# Designing an antibody Fv against an HxlR-type helix-turn-helix protein

The binder covers a mixed surface on an HTH hxlR-type domain-containing protein from Candidatus Saccharibacteria: a largely acidic loop, nearby strands, and a helical patch with small and aliphatic side chains. All structures and binding outcomes here come from computational prediction, not measurement.

Target sequence: MSMCDSFKNDPKFKEALRVVGDFWTLRIIAALENEDLRFCGIERALTDSNPATLTNRLKKLEEHKIVARREDNGDTVYTLTRHGAALLPIVQQVHQFTQEV

Starting Fv: VH: EVQLQESGPSLVKPSQTLSLTCSVTGDSVSAKSWSWIRKFPGNKLEYMGYIDEDDSKHYHPSLKSRISITRDTSKNQHYLQLSSVTTEDTATYYCANSFLNYWGEGTLVTVSA VL: DIVLTQSPATLSVTPGDSVSLSCRASQSDDNVLHWYQQKSHESPRLLIKYSFLRDSGIPSRFSGSGSGTDFTLSINSVETEDFGMYFCQQKEGTRRTFGGGTKLEIK

Predicted complex (target, then binder):
């Protein structure tokens, strides 16, 4: 049995990098870590966002099953899935990186 | 730091309405969703429902005819009302945030004649 | 309706033992499952969120695993402060459901 020693060229790994390497992905995941949010709630958490960008990113994250959305009393609510929560340790490591000299 | 504290009567008679207050400090009641949970004798937990930031209410199906969760943003409080109580509503009542990582201390309410 | 079945109902152990507590969900889709501890005369405390992730300040002897319908809370080398009730809790949409609990008690 061969060990995976070339994962960096794996199409699945490359697609994960396109999702994770987006400026918005980890920030949205952090915003949803401990709360479900409506679109406006995510906008308030990411004060530099605009509606078109946020809409497109949330749609992409839903397609990758990183976030889920549901209808709640006529409003859309976003929640972090277990699959998306697997990225929270990466968010923590990026934050820790910013704490170094 | 978010802190929650329940208050209200410890004894309620059958057929009356149970009314409890949750006081929140360290966060705004209007910006978030807030929950009520109860623990029955025998250590069974029941999620009763929540009110979200736009005043939408979501209740446990078995309670929906008797329960009301409301808020007062000027006092930074939210409230539980449970009508037509019976002895089976005897429980420790907790308020919490929606994610359930911040809980009040709980208040025991006994329903007895 | 989602039902969470926890087993065993009671688990008697000696400090230093390692244990596993089971939670089984009646439905497998989109289960966001959390684990709570409740000691006598205390409020519930979140231990594990999203089935695997320890909440802030939770000791590393607690770990969570599982997906779909079968979830496990593991406590490596139980300490005397660990005795009490353990609940799993599922979140799906607006629904929140607790399991019936497992009592961890001293043998």
């Amino acid at each position: 049995m061969s060990m995976c020693d070339s994962f960096k060229n794996d199409p699945k790994f490359k697609e994960a990098l396109r999702v994770v390497g987006d400026f918005w992905t980890l920030r949205i995941i952090a915003a949803l870590e401990n709360e479900d949010l409506r679109f406006c709630g995510i906008e308030r958490a990411l004060t530099d966002s605009n509606p078109a960008t946020l809409t497109n990113r949330l749609k992409k994250l839903e397609e990758h099953k990183i976030v889920a959305r549901r209808e709640d009393n006529g409003d859309t609510v976003y929640t972090l899935t277990r699959h998306g929560a697997a990225l929270l340790p990466i968010v923590q490591q990026v934050h820790q990186f910013t704490q170094e000299v | 730091e978010v802190q929650l504290q329940e208050s209200g009567p410890s004894l309620v008679k059958p057929s009356q309405t149970l009314s409890l207050t949750c006081s929140v400090t360290g966060d705004s009641v209007s910006a978030k969703s807030w929950s009520w949970i109860r623990k029955f004798p025998g250590n069974k937990l029941e999620y009763m429902g929540y009110i979200d930031e736009d005043d939408s209410k979501h209740y446990h199906p078995s309670l929906k005819s008797r329960i009301s969760i409301t808020r007062d943003t000027s006092k930074n409080q939210h409230y539980l009302q449970l009508s037509s109580v019976t002895t089976e509503d005897t429980a420790t009542y907790y308020c919490a945030n929606s994610f359930l990582n911040y809980w009040g201390e709980g208040t025991l309410v006994t329903v007895s004649a | 309706d989602i039902v969470l079945t926890q087993s065993p109902a009671t688990l008697s152990v000696t400090p230093g033992d390692s244990v596993s507590l089971s939670c089984r969900a009646s439905q497998s889709d989109d289960n966001v499952l959390h684990w709570y501890q409740q000691k006598s005369h205390e409020s519930p405390r979140l231990l594990i969120k999203y089935s695997f992730l320890r909440d802030s300040g939770i000791p590393s002897r607690f770990s969570g695993s599982g997906s779909g319908t079968d979830f496990t809370l593991s406590i490596n080398s139980v300490e005397t402060e660990d005795f009490g009730m353990y609940f799993c809790q599922q979140k799906e949409g607006t629904r929140r459901t607790f399991g019936g609990g497992t009592k961890l008690e001293i043998k």

Binder residues carry H: (heavy) or L: (light), and target residues have no prefix. Numbering runs sequentially along each chain. Each round modifies the incumbent, the best design so far.

At the start, H:D52, H:E53 and H:D54 in CDR-H2 form salt bridges with R38. CDR-L2 covers L80 and the helix from R82 to L88, while L:K49 pairs with E33 and L:K91 with D36.

## Round 1

If H:F99M and L:E92R are made, binding is predicted to be better, and both are kept.

In CDR-H3, methionine rests against N34 as phenylalanine did. L:92 makes no steady contact before or after. New hydrogen bonds join H:S33 to E35 and H:E53 to the R38 backbone, although L:K49 loses its bond to N34. The flexible methionine may let the heavy chain settle more closely.

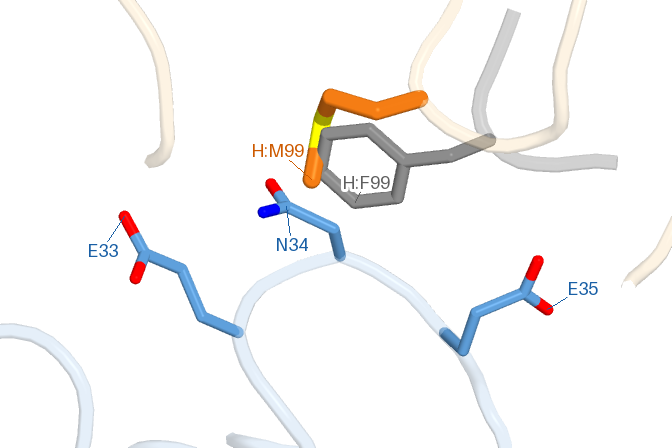
H:F99M beside E33, N34 and E35, with the old side chain gray, the new one orange and target residues blue. Dashes in these pictures mark polar contacts in a single prediction; some don't hold up in repeat predictions, and the text doesn't count them.

## Round 2

The interaction made by the H:S56A, H:S98H, L:Y50W, L:S51H variant is predicted to lose much strength against the incumbent.

R82 loses hydrogen bonds from L:S51 and the L:G66 backbone, plausibly because histidine crowds a spot suited to serine. Tryptophan reaches L88 but gives up T81 and the bond to the E33 backbone. H:A56 cannot hydrogen-bond to R38 or N73, and H:H98 leans against E35.

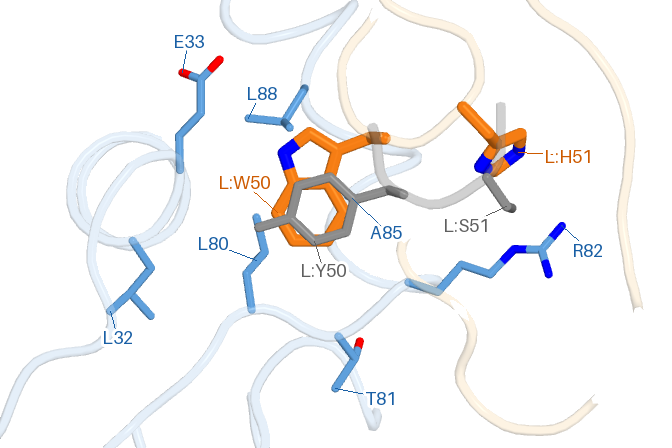
L:Y50W and L:S51H near E33, L80, R82, A85 and L88.

## Round 3

If the binder is given H:E53Y, H:S56I and L:N31D, it is expected to bind better. All three carry forward.

Tyrosine lies against L37 and R38 and keeps the bond to the R38 backbone, while H:D54 takes over glutamate's salt bridge to R44. L:D31 meets R82. H:I56 gives up serine's hydrogen bonds, so these seem dispensable. H:H58 loses its bond to D72, but CDR-H2's acids also move clear of D72 and D75, probably easing repulsion.

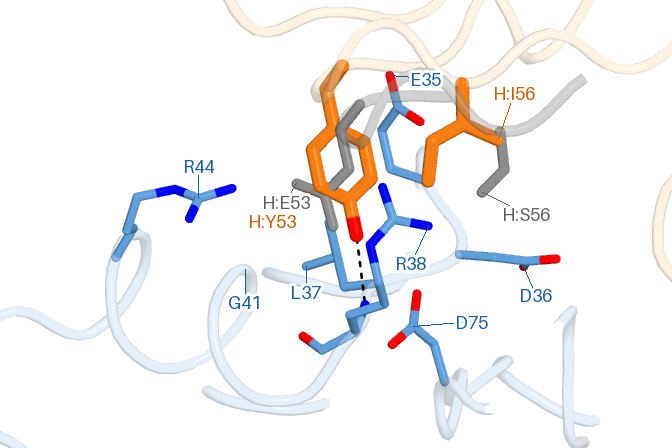
H:E53Y and H:S56I near L37, R38, R44 and D75.

## Round 4

Note on H:Y50K, H:D52Y, H:Y53F and L:S51R: predicted binding goes down sharply.

The binder shifts position. H:Y52 trades the R38 salt bridge for contact with V77. H:F53, lacking a hydroxyl, loses the R38 backbone bond and moves toward C40, G41 and R44. L:R51 replaces a hydrogen bond to R82 with a nearby like charge, and H:K50 only brushes D36.

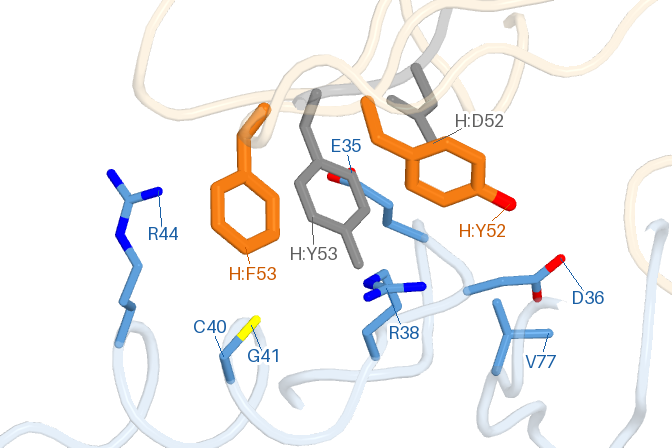
H:Y53F and H:D52Y near R38, C40, G41, R44 and V77.

## Round 5

The H:K32R, H:D55G, L:V32T, L:L33F mutant should, by prediction, bind more avidly than the incumbent, and replaces it.

H:32 still grazes E35, L:T32 lightly touches T81 and R82 as well as L80, and H:55 and L:33 make no steady contact. H:H58 regains its bond to D72, and L:Y50 contacts R82 as L:D31 lets go. The benefit may be indirect, through loop shape.

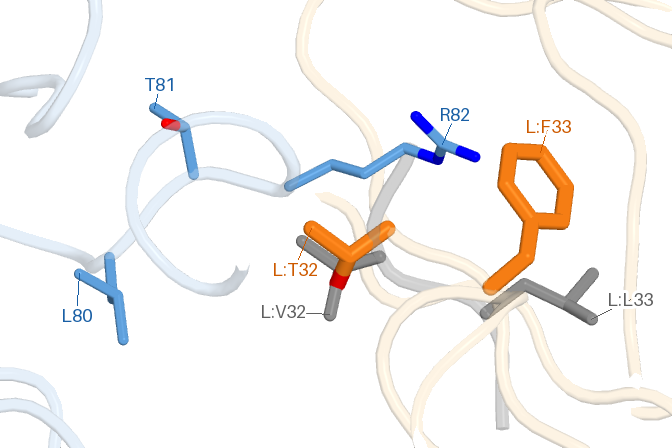
L:V32T and L:L33F near L80, T81 and R82.

## Round 6

If H:S98D and L:G93F are made, binding is predicted to be poorer.

Aspartate brings a negative charge beside E35 and D36, where serine sat lightly. Phenylalanine in CDR-L3 spreads over R70, E71, D72, V77 and T79, yet H:D54 loses its R44 salt bridge. Extra contact here evidently fails to offset the costs.

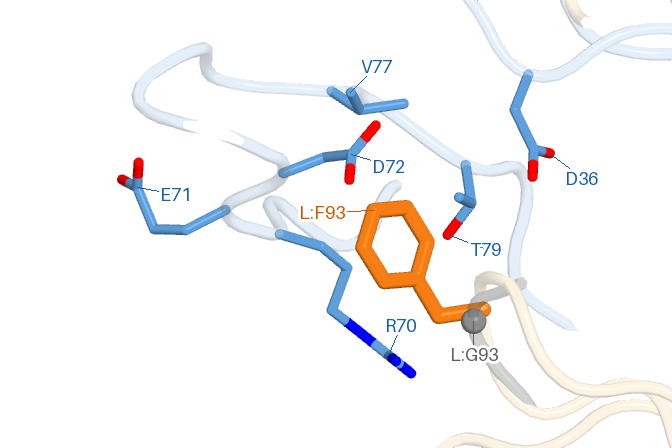
L:G93F near R70, E71, D72, V77 and T79.

## Round 7

The interaction made by the H:K57T, L:D55N, L:R95L variant is predicted to keep roughly the strength of the incumbent, which stays.

None of these positions steadily touches the target. H:S98 gains a bond to the N34 backbone, while the H:H58–D72 and L:K91–T79 bonds lapse with little net effect.

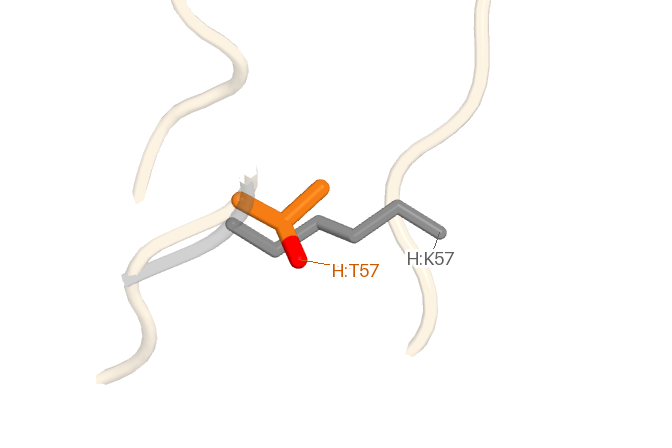
H:K57T, with no target residue close enough to draw.

## Round 8

If the binder is given L:F52W, L:L53D, L:K91M and L:G93E, it is expected to bind far worse.

Aspartate abandons leucine's nonpolar contacts with A85, L88 and P89. Methionine cannot supply lysine's salt bridge to D36. Tryptophan keeps A86 but loses R82, and glutamate only skims E71 and D72. With several light-chain anchors gone, the binding position shifts.

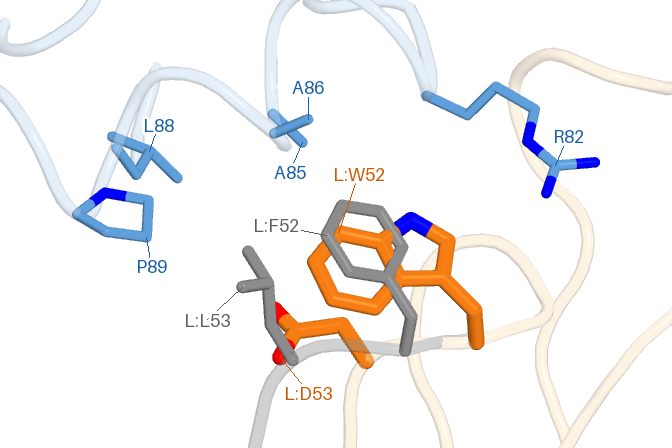
L:F52W and L:L53D near R82, A85, A86, L88 and P89.

## Round 9

Note on L:Y50V and L:T94N: predicted binding goes down.

Tyrosine spans L80, T81, R82 and A85, whereas valine reaches only A85. The neighboring L:S51 also loses its bond to R82. Since L:94 just grazes R70 and D72 either way, the missing ring is the likelier cause.

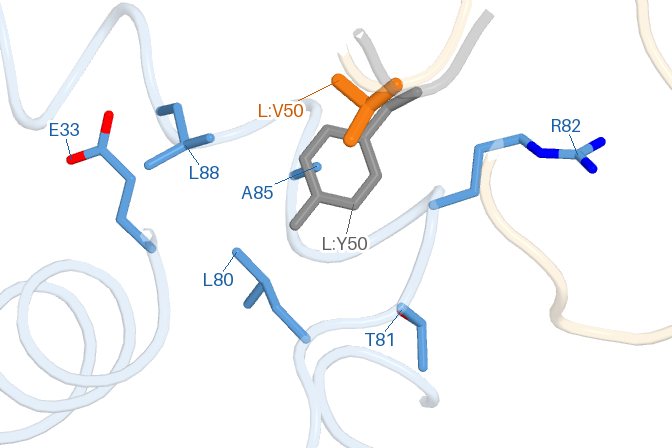
L:Y50V near L80, T81, R82 and A85.

## Round 10

The H:R32Y, H:D52G, L:G93Q mutant should, as modelled, bind far less avidly than the incumbent.

Glycine removes the H:D52 salt bridge to R38 without adding bulk, suggesting that the charge itself matters. Glutamine presses against D36, D72 and V77, while L:K91 loses its bond to T79. H:32 remains marginal, now beside N34.

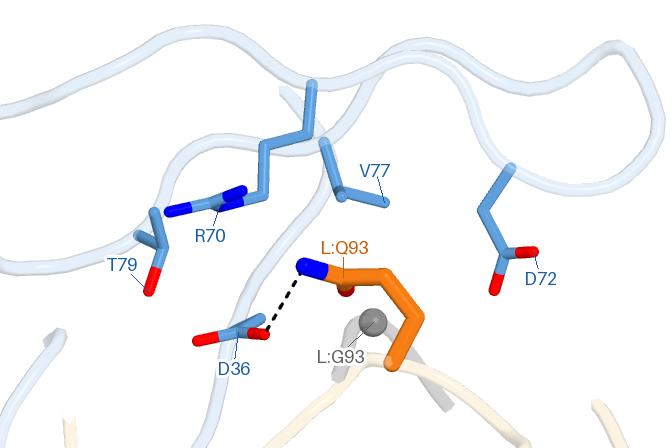
L:G93Q near D36, D72 and V77, with the old binder laid onto the new pose.

## Round 11

If H:A31L, H:K57T and L:R95L are made, binding is predicted to be comparable, so the incumbent stays.

None of the three has a steady target contact, before or after. As in round 7, the H:H58–D72 and L:K91–T79 bonds disappear, which suggests that both are secondary.

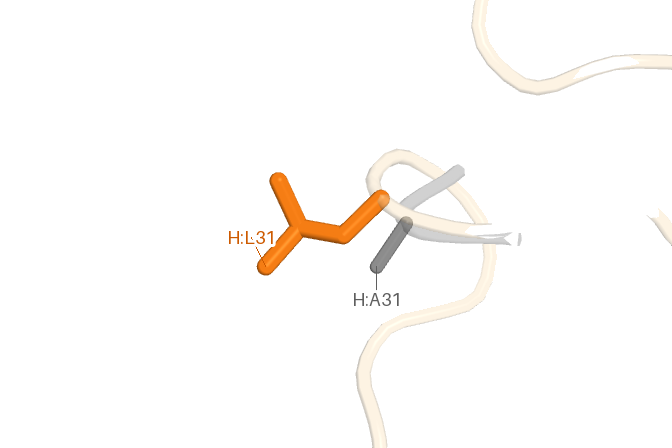
H:A31L, with no target residue near enough to show.

## Round 12

The interaction made by the H:S98Q, L:K91R variant is predicted to lose strength against the incumbent.

Arginine preserves lysine's links to D36 and T79, and glutamine adds a bond to the D36 backbone. The contacts do not explain the loss, though two larger side chains may crowd D36.

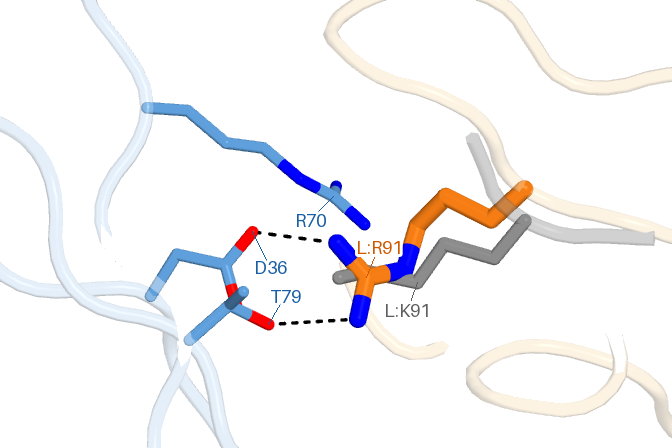
L:K91R near D36, R70 and T79.

## Round 13

If the binder is given H:Y53M, L:T32F, L:F52A and L:G93V, it is expected to bind much worse.

Methionine loses the R38 backbone bond and only brushes L37. Alanine is too short to reach R82 and A86. L:F32 settles against T79, L80 and T81, possibly displacing L:Y50, which loses T81 and R82. Valine adds contact with R70, D72 and V77.

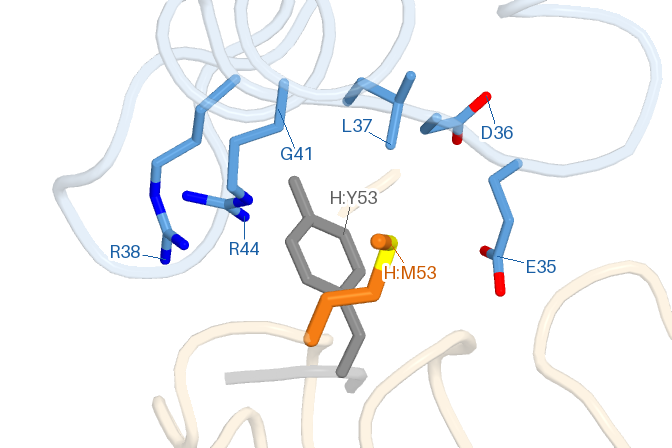
H:Y53M near E35, L37, R38 and R44.

## Round 14

Note on H:S33Q, H:Y53R and L:G93Y: predicted binding falls steeply.

Arginine forms a salt bridge with E35 but leaves L37 and the R38 backbone. Glutamine loses serine's side-chain bond to E35 while gaining one to the D36 backbone. L:Y93 engages R70, and L:Y50 again slips off T81 and R82. The new polar contacts apparently cannot replace the old fit.

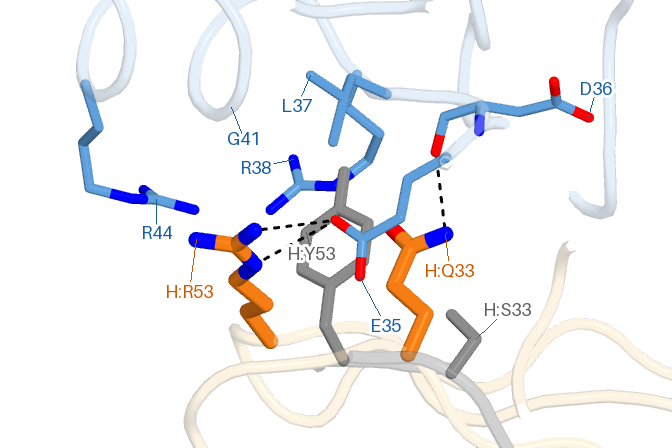
H:Y53R and H:S33Q near E35, D36, L37 and R38.

## Round 15

The H:R32K, H:Y53W, L:L53I mutant should, by prediction, bind less avidly than the incumbent.

Tryptophan covers L37, G41 and R44 but lacks the R38 backbone bond, so an aromatic ring alone seems insufficient. Isoleucine keeps P89 but loses A85 and L88, suggesting that shape matters alongside hydrophobicity. H:32 grazes E35 as before.

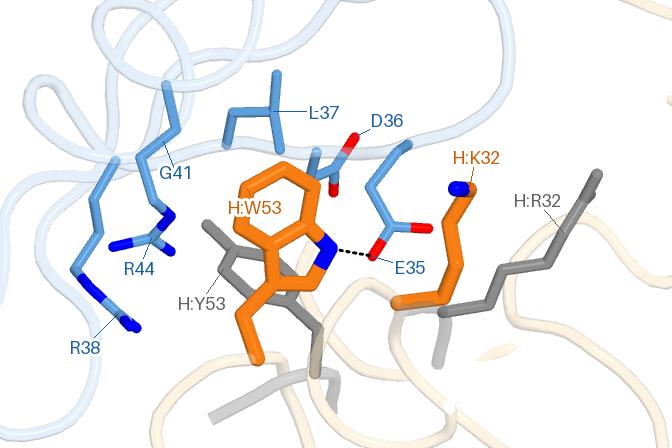
H:Y53W and H:R32K near E35, L37, R38, G41 and R44.

## Round 16

If H:D52W, L:Y50F and L:G93D are made, binding is predicted to be far poorer.

Tryptophan touches R38 and V77 but cannot form aspartate's salt bridge. The H:D54–R44 and L:K91–D36 bridges also break, the latter perhaps disturbed by L:D93, which itself makes no steady contact. Phenylalanine keeps tyrosine's contacts except T81, so it probably contributes less to the loss.

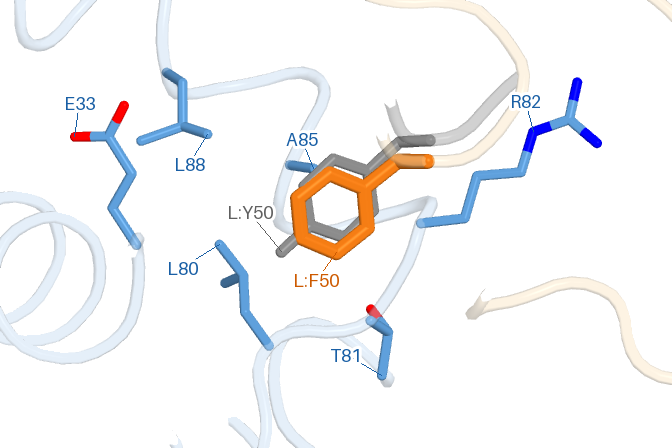
L:Y50F near L80, T81, R82 and A85.

## Round 17

The interaction made by the H:D52F, H:Y53K, H:S98R, L:F52Y variant is predicted to be far weaker than the incumbent's.

H:F52 lies against D36 and V77 instead of pairing with R38, and H:K53 makes no steady contact. H:R98 gains a salt bridge to D36, and L:Y52 bonds to the backbone of R82 and A86, but these apparently cannot repay the losses in CDR-H2.

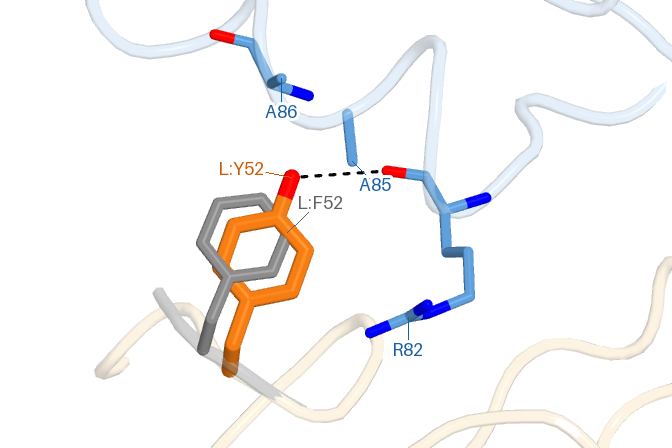
L:F52Y near R82, A85 and A86.

## What this target wants

The best design is that of round 5, which also carries the substitutions of rounds 1 and 3. It is predicted to bind far better than the start, with a confidently modelled interface.

Final Fv: VH: EVQLQESGPSLVKPSQTLSLTCSVTGDSVSARSWSWIRKFPGNKLEYMGYIDYDGIKHYHPSLKSRISITRDTSKNQHYLQLSSVTTEDTATYYCANSMLNYWGEGTLVTVSA VL: DIVLTQSPATLSVTPGDSVSLSCRASQSDDDTFHWYQQKSHESPRLLIKYSFLRDSGIPSRFSGSGSGTDFTLSINSVETEDFGMYFCQQKRGTRRTFGGGTKLEIK

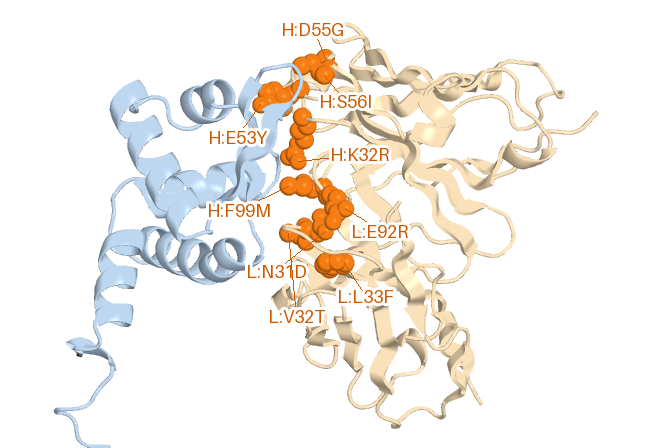
The final complex, with the target pale blue, the binder pale orange and side chains that differ from the start as orange spheres.

Because substitutions always came in groups, these preferences are inferences. On the heavy chain, the predictions favor aspartates at H:52 and H:54 facing R38 and R44, and tyrosine at H:53, which combines contact with L37 and a bond to the R38 backbone. H:S33 and H:M99 hold the loop at N34 and E35.

On the light chain, they favor aromatic L:Y50 and L:F52 and aliphatic L:L53 across the patch from L80 to P89. A small hydrogen-bonding L:S51 suits R82, and lysines at L:49 and L:91 complement E33 and D36.

The predictions disfavor removing the charge at H:52, replacing H:Y53, or putting charge at L:51 or L:53. They also disfavor enlarging H:S98 or L:G93: every variant that does so fares worse, even when it gains contacts.